# A helical minibinder against a SnoaL-like domain

The surface that this binder covered was mostly one helix of a SnoaL-like domain-containing protein from Mycobacteriales, together with the loop leading into it and a neighbouring strand. The binder was a 71-residue minibinder with three helices.

Target sequence: MTVQHTRAGAEPELGSPEAVLPALIVCEQLIADSFARADANRRATVADLFLEDGWQRLGPELMEGRESIRAAMGARDSADRRTMHSVSDLRVTAMPSEVELHVSYNLTLYMLTGANPCVPQSLATVEDVFVSRERTWWLQSRQVSVLATAD

Starting binder: SSAEALAEALRRVYGDEANEEEIQAFVKEVQKLLEEYREKREKGIVKSFRDDQALLAYALSLYRRYFRRRR

Structure prediction before any mutation:
């Protein structure tokens, strides 16, 4: 049965594609930047992409607030730990307003210092909420749901 | 306008490394894409959230073609 009535996901006030695309491009770059920071062993600086009251959930671990994120992420850095994160299948899931964008994507982690650096260490899905304040986009929340791990 | 919003967003992303010619070329292609899509919506040819997602996915593929070295 094909849906041929008014689009349910297009109810944002501003005509969906025209409002979404500028936000989506910026937020895609923020996503890429966040994982580049992690892969460079500068995980504490990922917190700088969040609003002060933003939060992040990594599986069972909830980090409430930018400073909690800074501390918990920074603790994950190690000179002997080199990672690469690969993002795929980025999709917009909602845009409730011109200043709020919800996306989901798949995340693959590789441990470059492991025994099998080209084999994924973990597979996850991520749900990000971005908010614009004074024409700057920030992470309001990130929720990482681990689907599978090696070992 | 949506064109100005998109160009401004790209300038903010790239800062001093922004290439205005690449930005304008991309914005022009996106404007054509959005205009064609709007016409289809007005005619009732496209109506669903799925149609909007397909449009956004295609626009992101154009973006990556223009700017993928910075991803």
């Amino acid at each position: 049965m094909t849906v041929q009535h008014t689009r349910a996901g297009a109810e944002p006030e501003l005509g969906s594609p025209e409002a979404v695309l500028p936000a989506l491009i910026v937020c895609e770059q923020l996503i890429a930047d966040s994982f580049a920071r992690a892969d460079a062993n500068r995980r504490a600086t990922v917190a700088d992409l969040f609003l002060e009251d933003g939060w992040q959930r990594l599986g069972p671990e909830l980090m409430e607030g930018r400073e909690s994120i800074r501390a918990a992420m920074g603790a994950r850095d190690s000179a002997d730990r080199r990672t690469m994160h690969s993002v795929s299948d980025l999709r917009v899931t909602a845009m409730p307003s011109e200043v709020e964008l919800h996306v989901s994507y798949n995340l693959t982690l590789y441990m470059l210092t492991g025994a099998n650096p080209c084999v994924p260490q973990s597979l996850a899905t991520v749900e990000d909420v971005f908010v614009s304040r004074e024409r700057t986009w920030w992470l309001q929340s990130r929720q990482v749901s681990v689907l599978a791990t090696a070992d | 306008s949506s064109a100005e919003a998109l160009a401004e967003a790209l300038r903010r992303v790239y800062g001093d490394e922004a290439n205005e010619e690449e930005i304008q070329a991309f914005v022009k292609e996106v404007q054509k894409l959005l205009e064609e899509y709007r016409e289809k919506r007005e005619k009732g040819i496209v109506k669903s959230f799925r149609d909007d997602q397909a449009l956004l996915a295609y626009a992101l593929s154009l973006y990556r073609r223009y700017f993928r070295r910075r991803r």

The target helix ran from Pro17 and Glu18, through a hydrophobic stretch including Leu21, Pro22, Leu24 and Ile25, to Glu28 and Gln29. Leu14 lay in the preceding loop, and Arg91 and Val92 on the strand.

All structures and outcomes here were computed, with each verdict coming from a structure prediction model's interface score and none from an experiment. Each step was compared with the parent, meaning the best design up to that point.

## The loop and the start of the target helix

Step 1 was F49T, on binder helix 3, where Phe49 had rested against target Thr93. The variant ranked higher and became the parent. Thr49 lay against target Leu14 instead, and binder Gln53 also reached that leucine. Removing the ring may have let this end of the helix settle toward the loop.

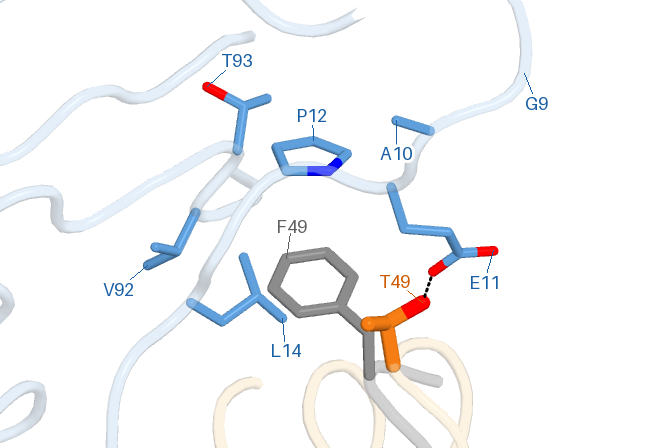
F49T beside target Gly9, Ala10, Glu11, Pro12, Leu14, Val92 and Thr93, with the old side chain gray, the new one orange and target residues blue. In every panel, a dashed line is a polar contact in that particular model; the text goes by what most predictions agree on, which may be fewer bonds.

Step 2 combined L34N and Y37R on helix 2. Leu34 had touched target Pro17 and Glu18, and Tyr37 had shared the proline. The pair ranked far worse and was dropped. The model could no longer place the binder reliably. Polar side chains probably made a poor cover for the proline ring, though neither swap could be blamed alone.

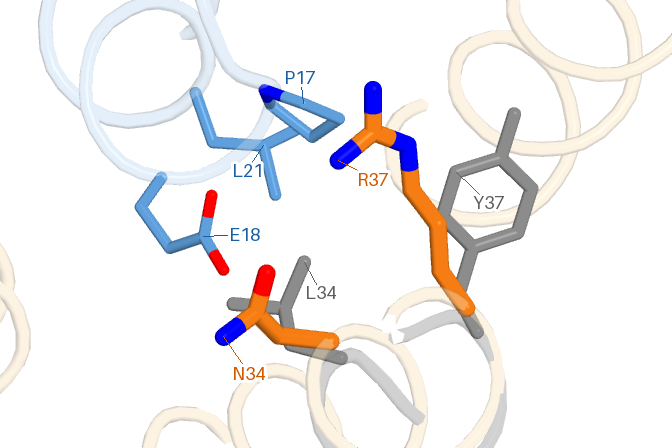
L34N and Y37R overlaid on the earlier pose, with target Pro17, Glu18 and Leu21.

In step 3, L55E changed a helix 3 leucine that also leaned on target Pro17. This design was predicted to bind far worse, and the parent stayed. Its docking was uncertain, but a carboxylate would plausibly be costly to bury against proline, particularly near target Glu18.

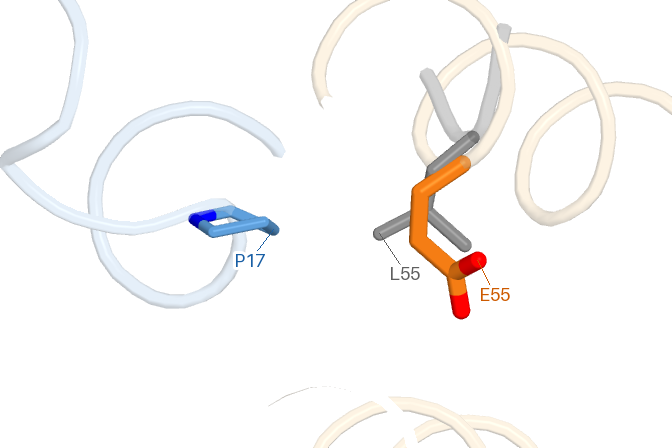
L55E beside target Pro17.

Step 4 made the single swap Y37L, at the binder tyrosine lying against target Pro17. It ranked far lower and was discarded. No dependable pose emerged. Hydrophobicity alone seemed insufficient here, so the tyrosine's shape or reach may have mattered, either to the interface or to the binder's own fold.

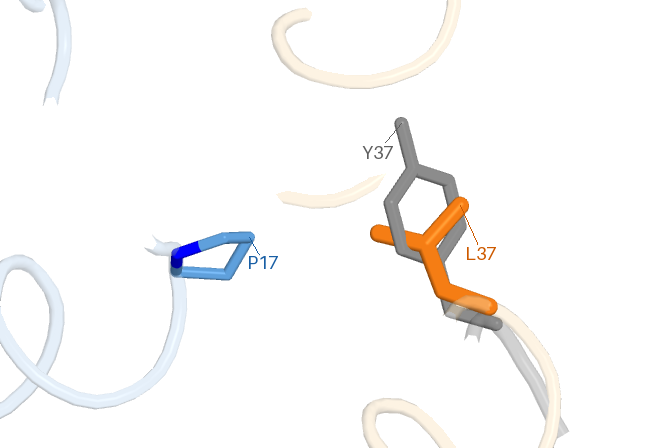
Y37L overlaid on the earlier pose, with target Pro17.

## The middle of the target helix

Step 5, L60V, shortened a helix 3 side chain in contact with target Leu24. The result was far inferior by the score, so leucine stayed. The binder's position was left unresolved. Valine has less reach and suits a helix less well, and either could have accounted for the loss.

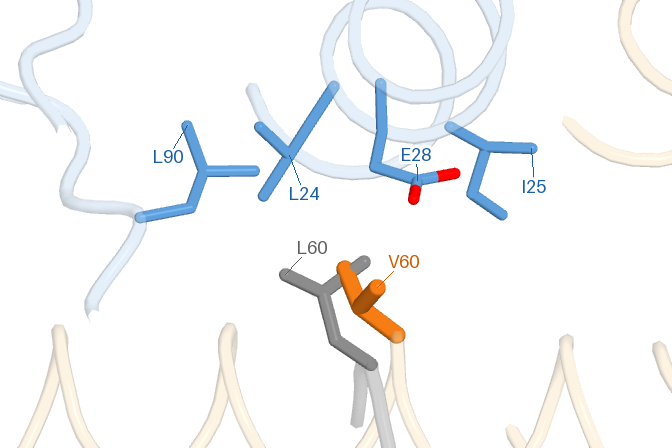
L60V among target Leu24, Ile25, Glu28 and Leu90.

Step 6 introduced L10D on helix 1, where Leu10 had only grazed target Ile25. The swap was predicted to be severely damaging and was not kept. The model gave no trustworthy complex, and so light a contact hardly explained the effect. Aspartate may have disrupted packing between the binder's own helices.

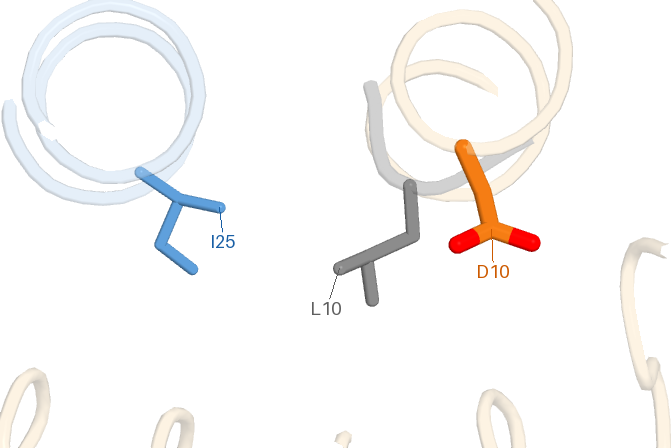
L10D overlaid on the earlier pose, with target Ile25.

In step 7, A9G removed the neighbouring methyl group, which had brushed target Pro22 and Val26. The variant ranked lower, leaving the parent in place. It could not be docked with confidence. Glycine probably loosened helix 1, besides giving up a little hydrophobic surface.

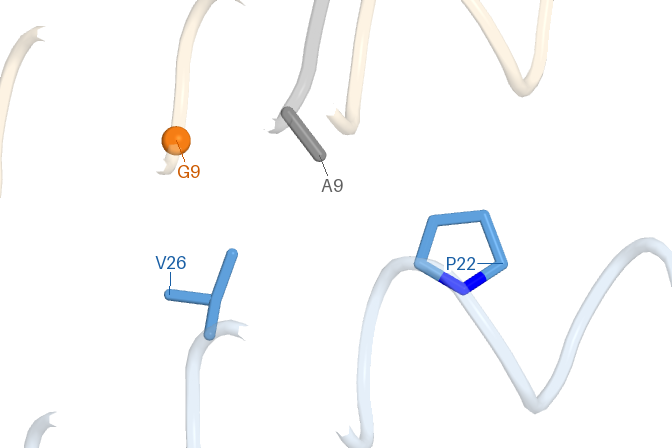
A9G beside target Pro22 and Val26.

## Around target Leu14, Pro17 and the strand

Step 8 was T49R, replacing the binder threonine that sat on target Leu14. The ranking was essentially unchanged, and threonine stayed. Arg49 kept the leucine contact, formed a salt bridge with target Glu11, and hydrogen-bonded to the backbone of target Pro12 and Thr93. The cost of ordering and desolvating a long charged side chain may have cancelled those gains.

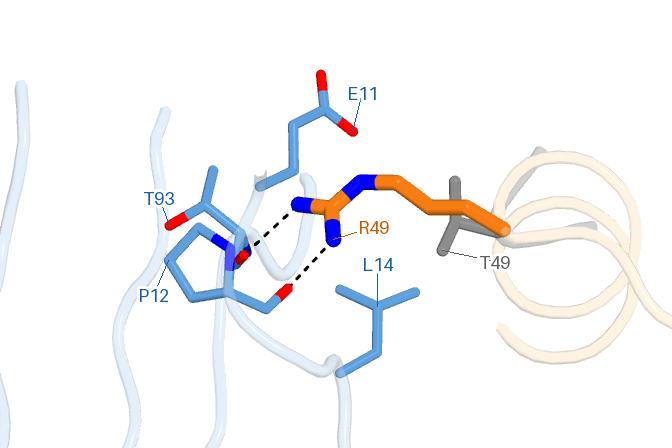
T49R with target Glu11, Pro12, Leu14 and Thr93.

Step 9, L34Y, put a ring where binder Leu34 had met target Pro17 and Glu18. This design was predicted to bind better and became the parent. Tyr34 touched only Glu18, but binder Leu6 and Leu60 gained contact with target Leu21, and binder Leu10 with target Ile25. Binder Tyr37 left target Pro17, while binder Arg12 moved away from the like charge of target Arg135. The benefit may therefore have come from a reseating of the whole binder.

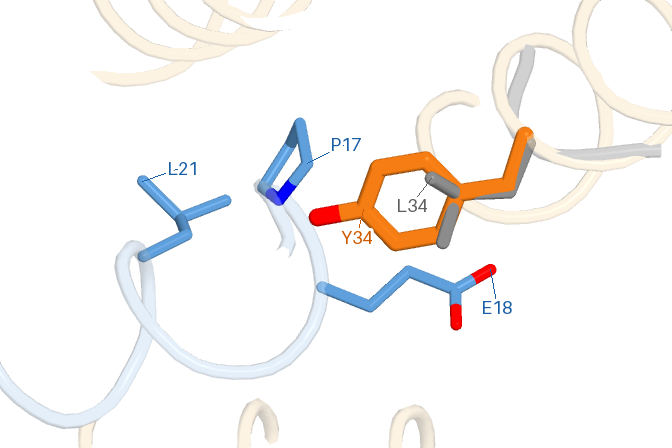
L34Y with target Pro17, Glu18 and Leu21, the old binder overlaid on the new pose.

Step 10 paired D52M with Q53N on helix 3. Asp52 had lain against target Pro17, and Gln53 had by then only skimmed target Leu14. The pair ranked better, and both swaps were carried forward. Met52 spread across target Leu14, Ser16 and Pro17, while Asn53 met target Arg91 and hydrogen-bonded to the Val92 backbone.

Elsewhere, binder Phe26 reached target Ile25 and binder Tyr34 reached target Pro17, while binder Arg12 returned near target Arg135. Binder Ala5 and Leu60 lost target Pro22 and Leu21, respectively. Methionine plausibly suited the nonpolar patch better than aspartate, and the shorter amide may have fitted the strand, but their contributions were not separated.

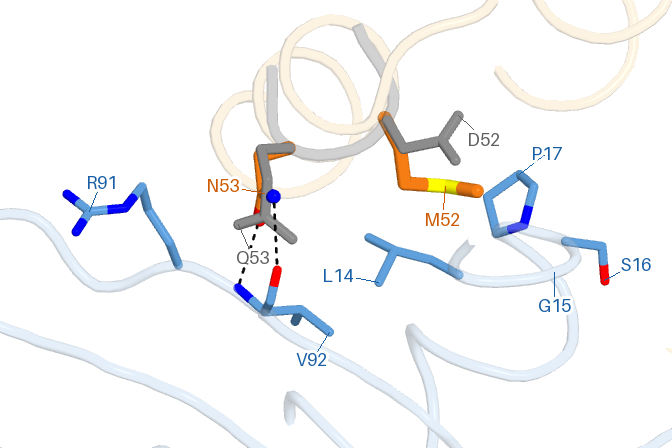
D52M and Q53N with target Leu14, Gly15, Ser16, Pro17, Arg91 and Val92, the old binder overlaid on the new pose.

## The polar end of the target helix

Step 11 was Y63K on helix 3, where Tyr63 had rested on target Ile25 and hydrogen-bonded to target Gln29. The variant ranked far higher and took over as parent. Lys63 kept the Ile25 contact and formed a salt bridge with target Glu28. On helix 1, Ala5 regained target Pro22, and Ala9 and Val13 closed onto target Ile25, which binder Phe26 released. Lysine probably suited this boundary because its methylenes could cover the isoleucine while its charged tip reached the glutamate.

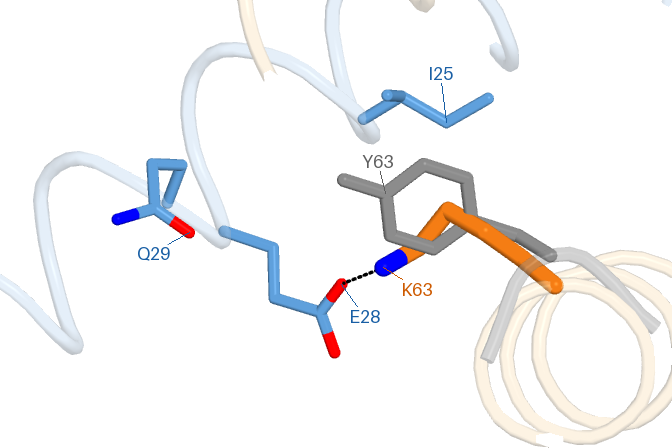
Y63K with target Ile25, Glu28 and Gln29.

## The loop and the flank around target Pro22

In step 12, T49V removed the hydroxyl from binder Thr49, which had hydrogen-bonded to target Glu11 and touched target Pro12 and Leu14. The swap was predicted to be tolerated, with no real gain, and was not adopted. Val49 kept both packing contacts without the hydrogen bond, suggesting that this bond contributed little.

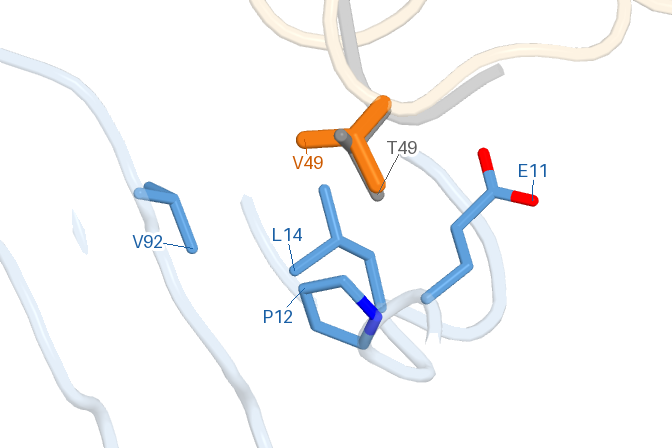
T49V with target Glu11, Pro12, Leu14 and Val92.

Step 13 brought A5Y and L6W to helix 1, where Ala5 had touched target Pro22 and Leu6 had touched target Leu21. Together they ranked far worse, and the parent stood. The model found no convincing arrangement. The large rings may have crowded the closely apposed helices, although either one could have been responsible.

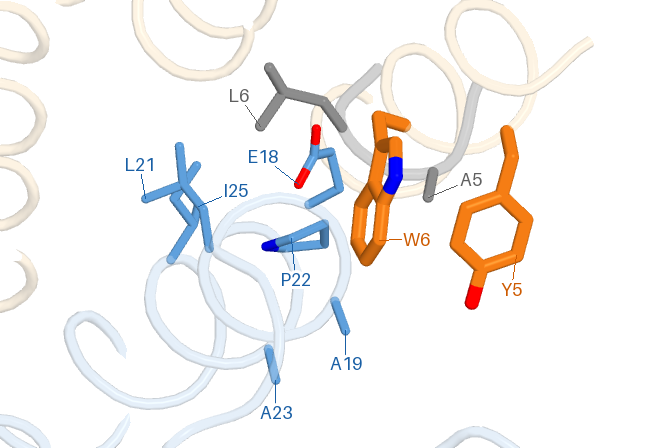
A5Y and L6W overlaid on the earlier pose, with target Glu18, Ala19, Leu21, Pro22, Ala23 and Ile25.

Step 14, R12L, replaced a helix 1 arginine that by then hydrogen-bonded to the backbone of target Arg135. It came out about level by the score, so arginine remained. Leu12 lay against target Val26 instead, apparently an even trade of a polar contact for a nonpolar one.

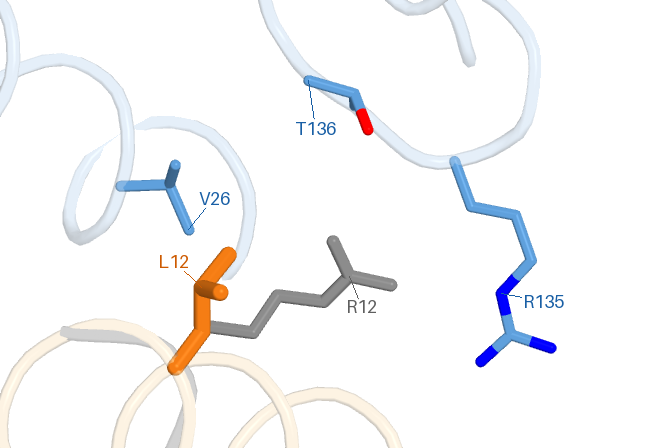
R12L with target Val26, Arg135 and Thr136.

Step 15 was Y34L, restoring the original residue where binder Tyr34 now covered target Pro17, Glu18 and Leu21. The two designs ranked about the same, and tyrosine was retained. Leu34 held Pro17 and Glu18 but not Leu21. The tyrosine's earlier advantage thus seemed to depend on context, and the intervening helix 3 swaps may have made it dispensable.

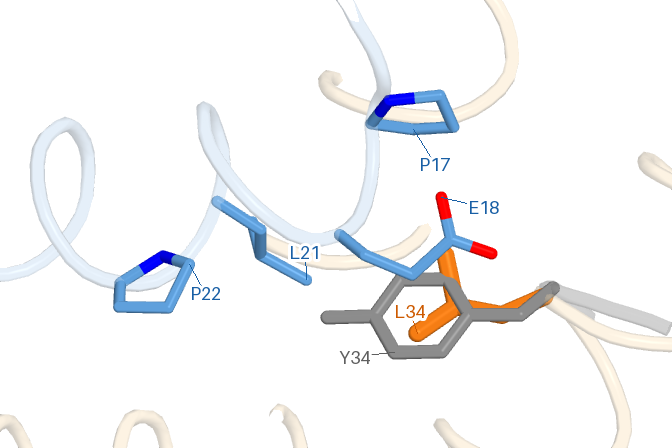
Y34L with target Pro17, Glu18, Leu21 and Pro22.

In step 16, L6Q placed an amide where binder Leu6 had met target Leu21. The variant was predicted to bind far worse and was set aside. Gln6 touched target Pro22 instead, and binder Leu55 lost target Pro17. Giving up the leucine pairing probably disturbed the binder's seating beyond the swap itself.

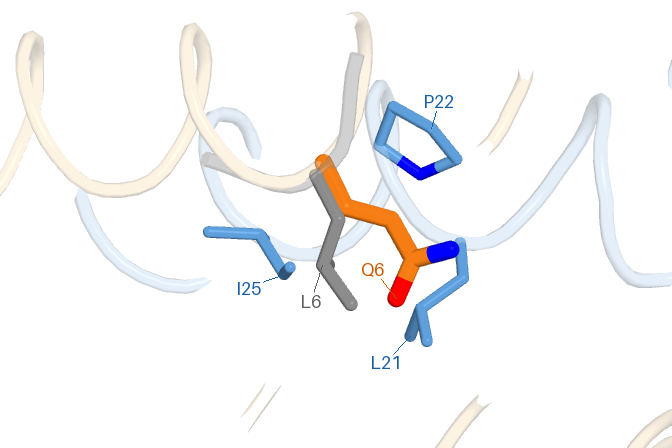
L6Q with target Leu21, Pro22 and Ile25.

## The whole interface

The best design was the one from step 11, carrying L34Y, F49T, D52M, Q53N and Y63K. It ranked far better than the start, and its interface was predicted with confidence.

Final binder: SSAEALAEALRRVYGDEANEEEIQAFVKEVQKLYEEYREKREKGIVKSTRDMNALLAYALSLKRRYFRRRR

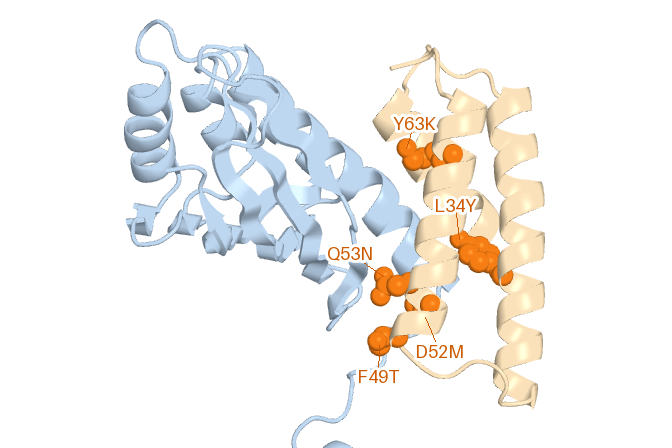
The final complex, with the target pale blue, the binder pale orange and side chains that differ from the start as orange spheres.

The predictions favored a closely fitted nonpolar cover over the target helix. That meant leucines at binder positions 6, 10, 55 and 60, facing target Leu21, Ile25, Pro17 and Leu24, respectively, along with alanine at 9 and tyrosine at 37. Binder Val13, Leu56 and Ala59 added to this surface but were never varied.

Around that core, the largest predicted gain came from lysine at binder position 63, which joined binder Arg64 in pairing with target Glu28. Methionine at 52 over the loop and asparagine at 53 against the strand were favored as a pair. Other binder positions were more permissive. Threonine, valine and arginine all reached target Leu14 from position 49 and ranked alike, while the final design accepted leucine at either 12 or 34.

The predictions argued against polar or charged replacements for the core leucines, valine at 60, glycine at 9, leucine at 37, phenylalanine at 49, and large rings at 5 and 6 together. Extra polar bonds from position 49 to the target loop brought no clear predicted benefit.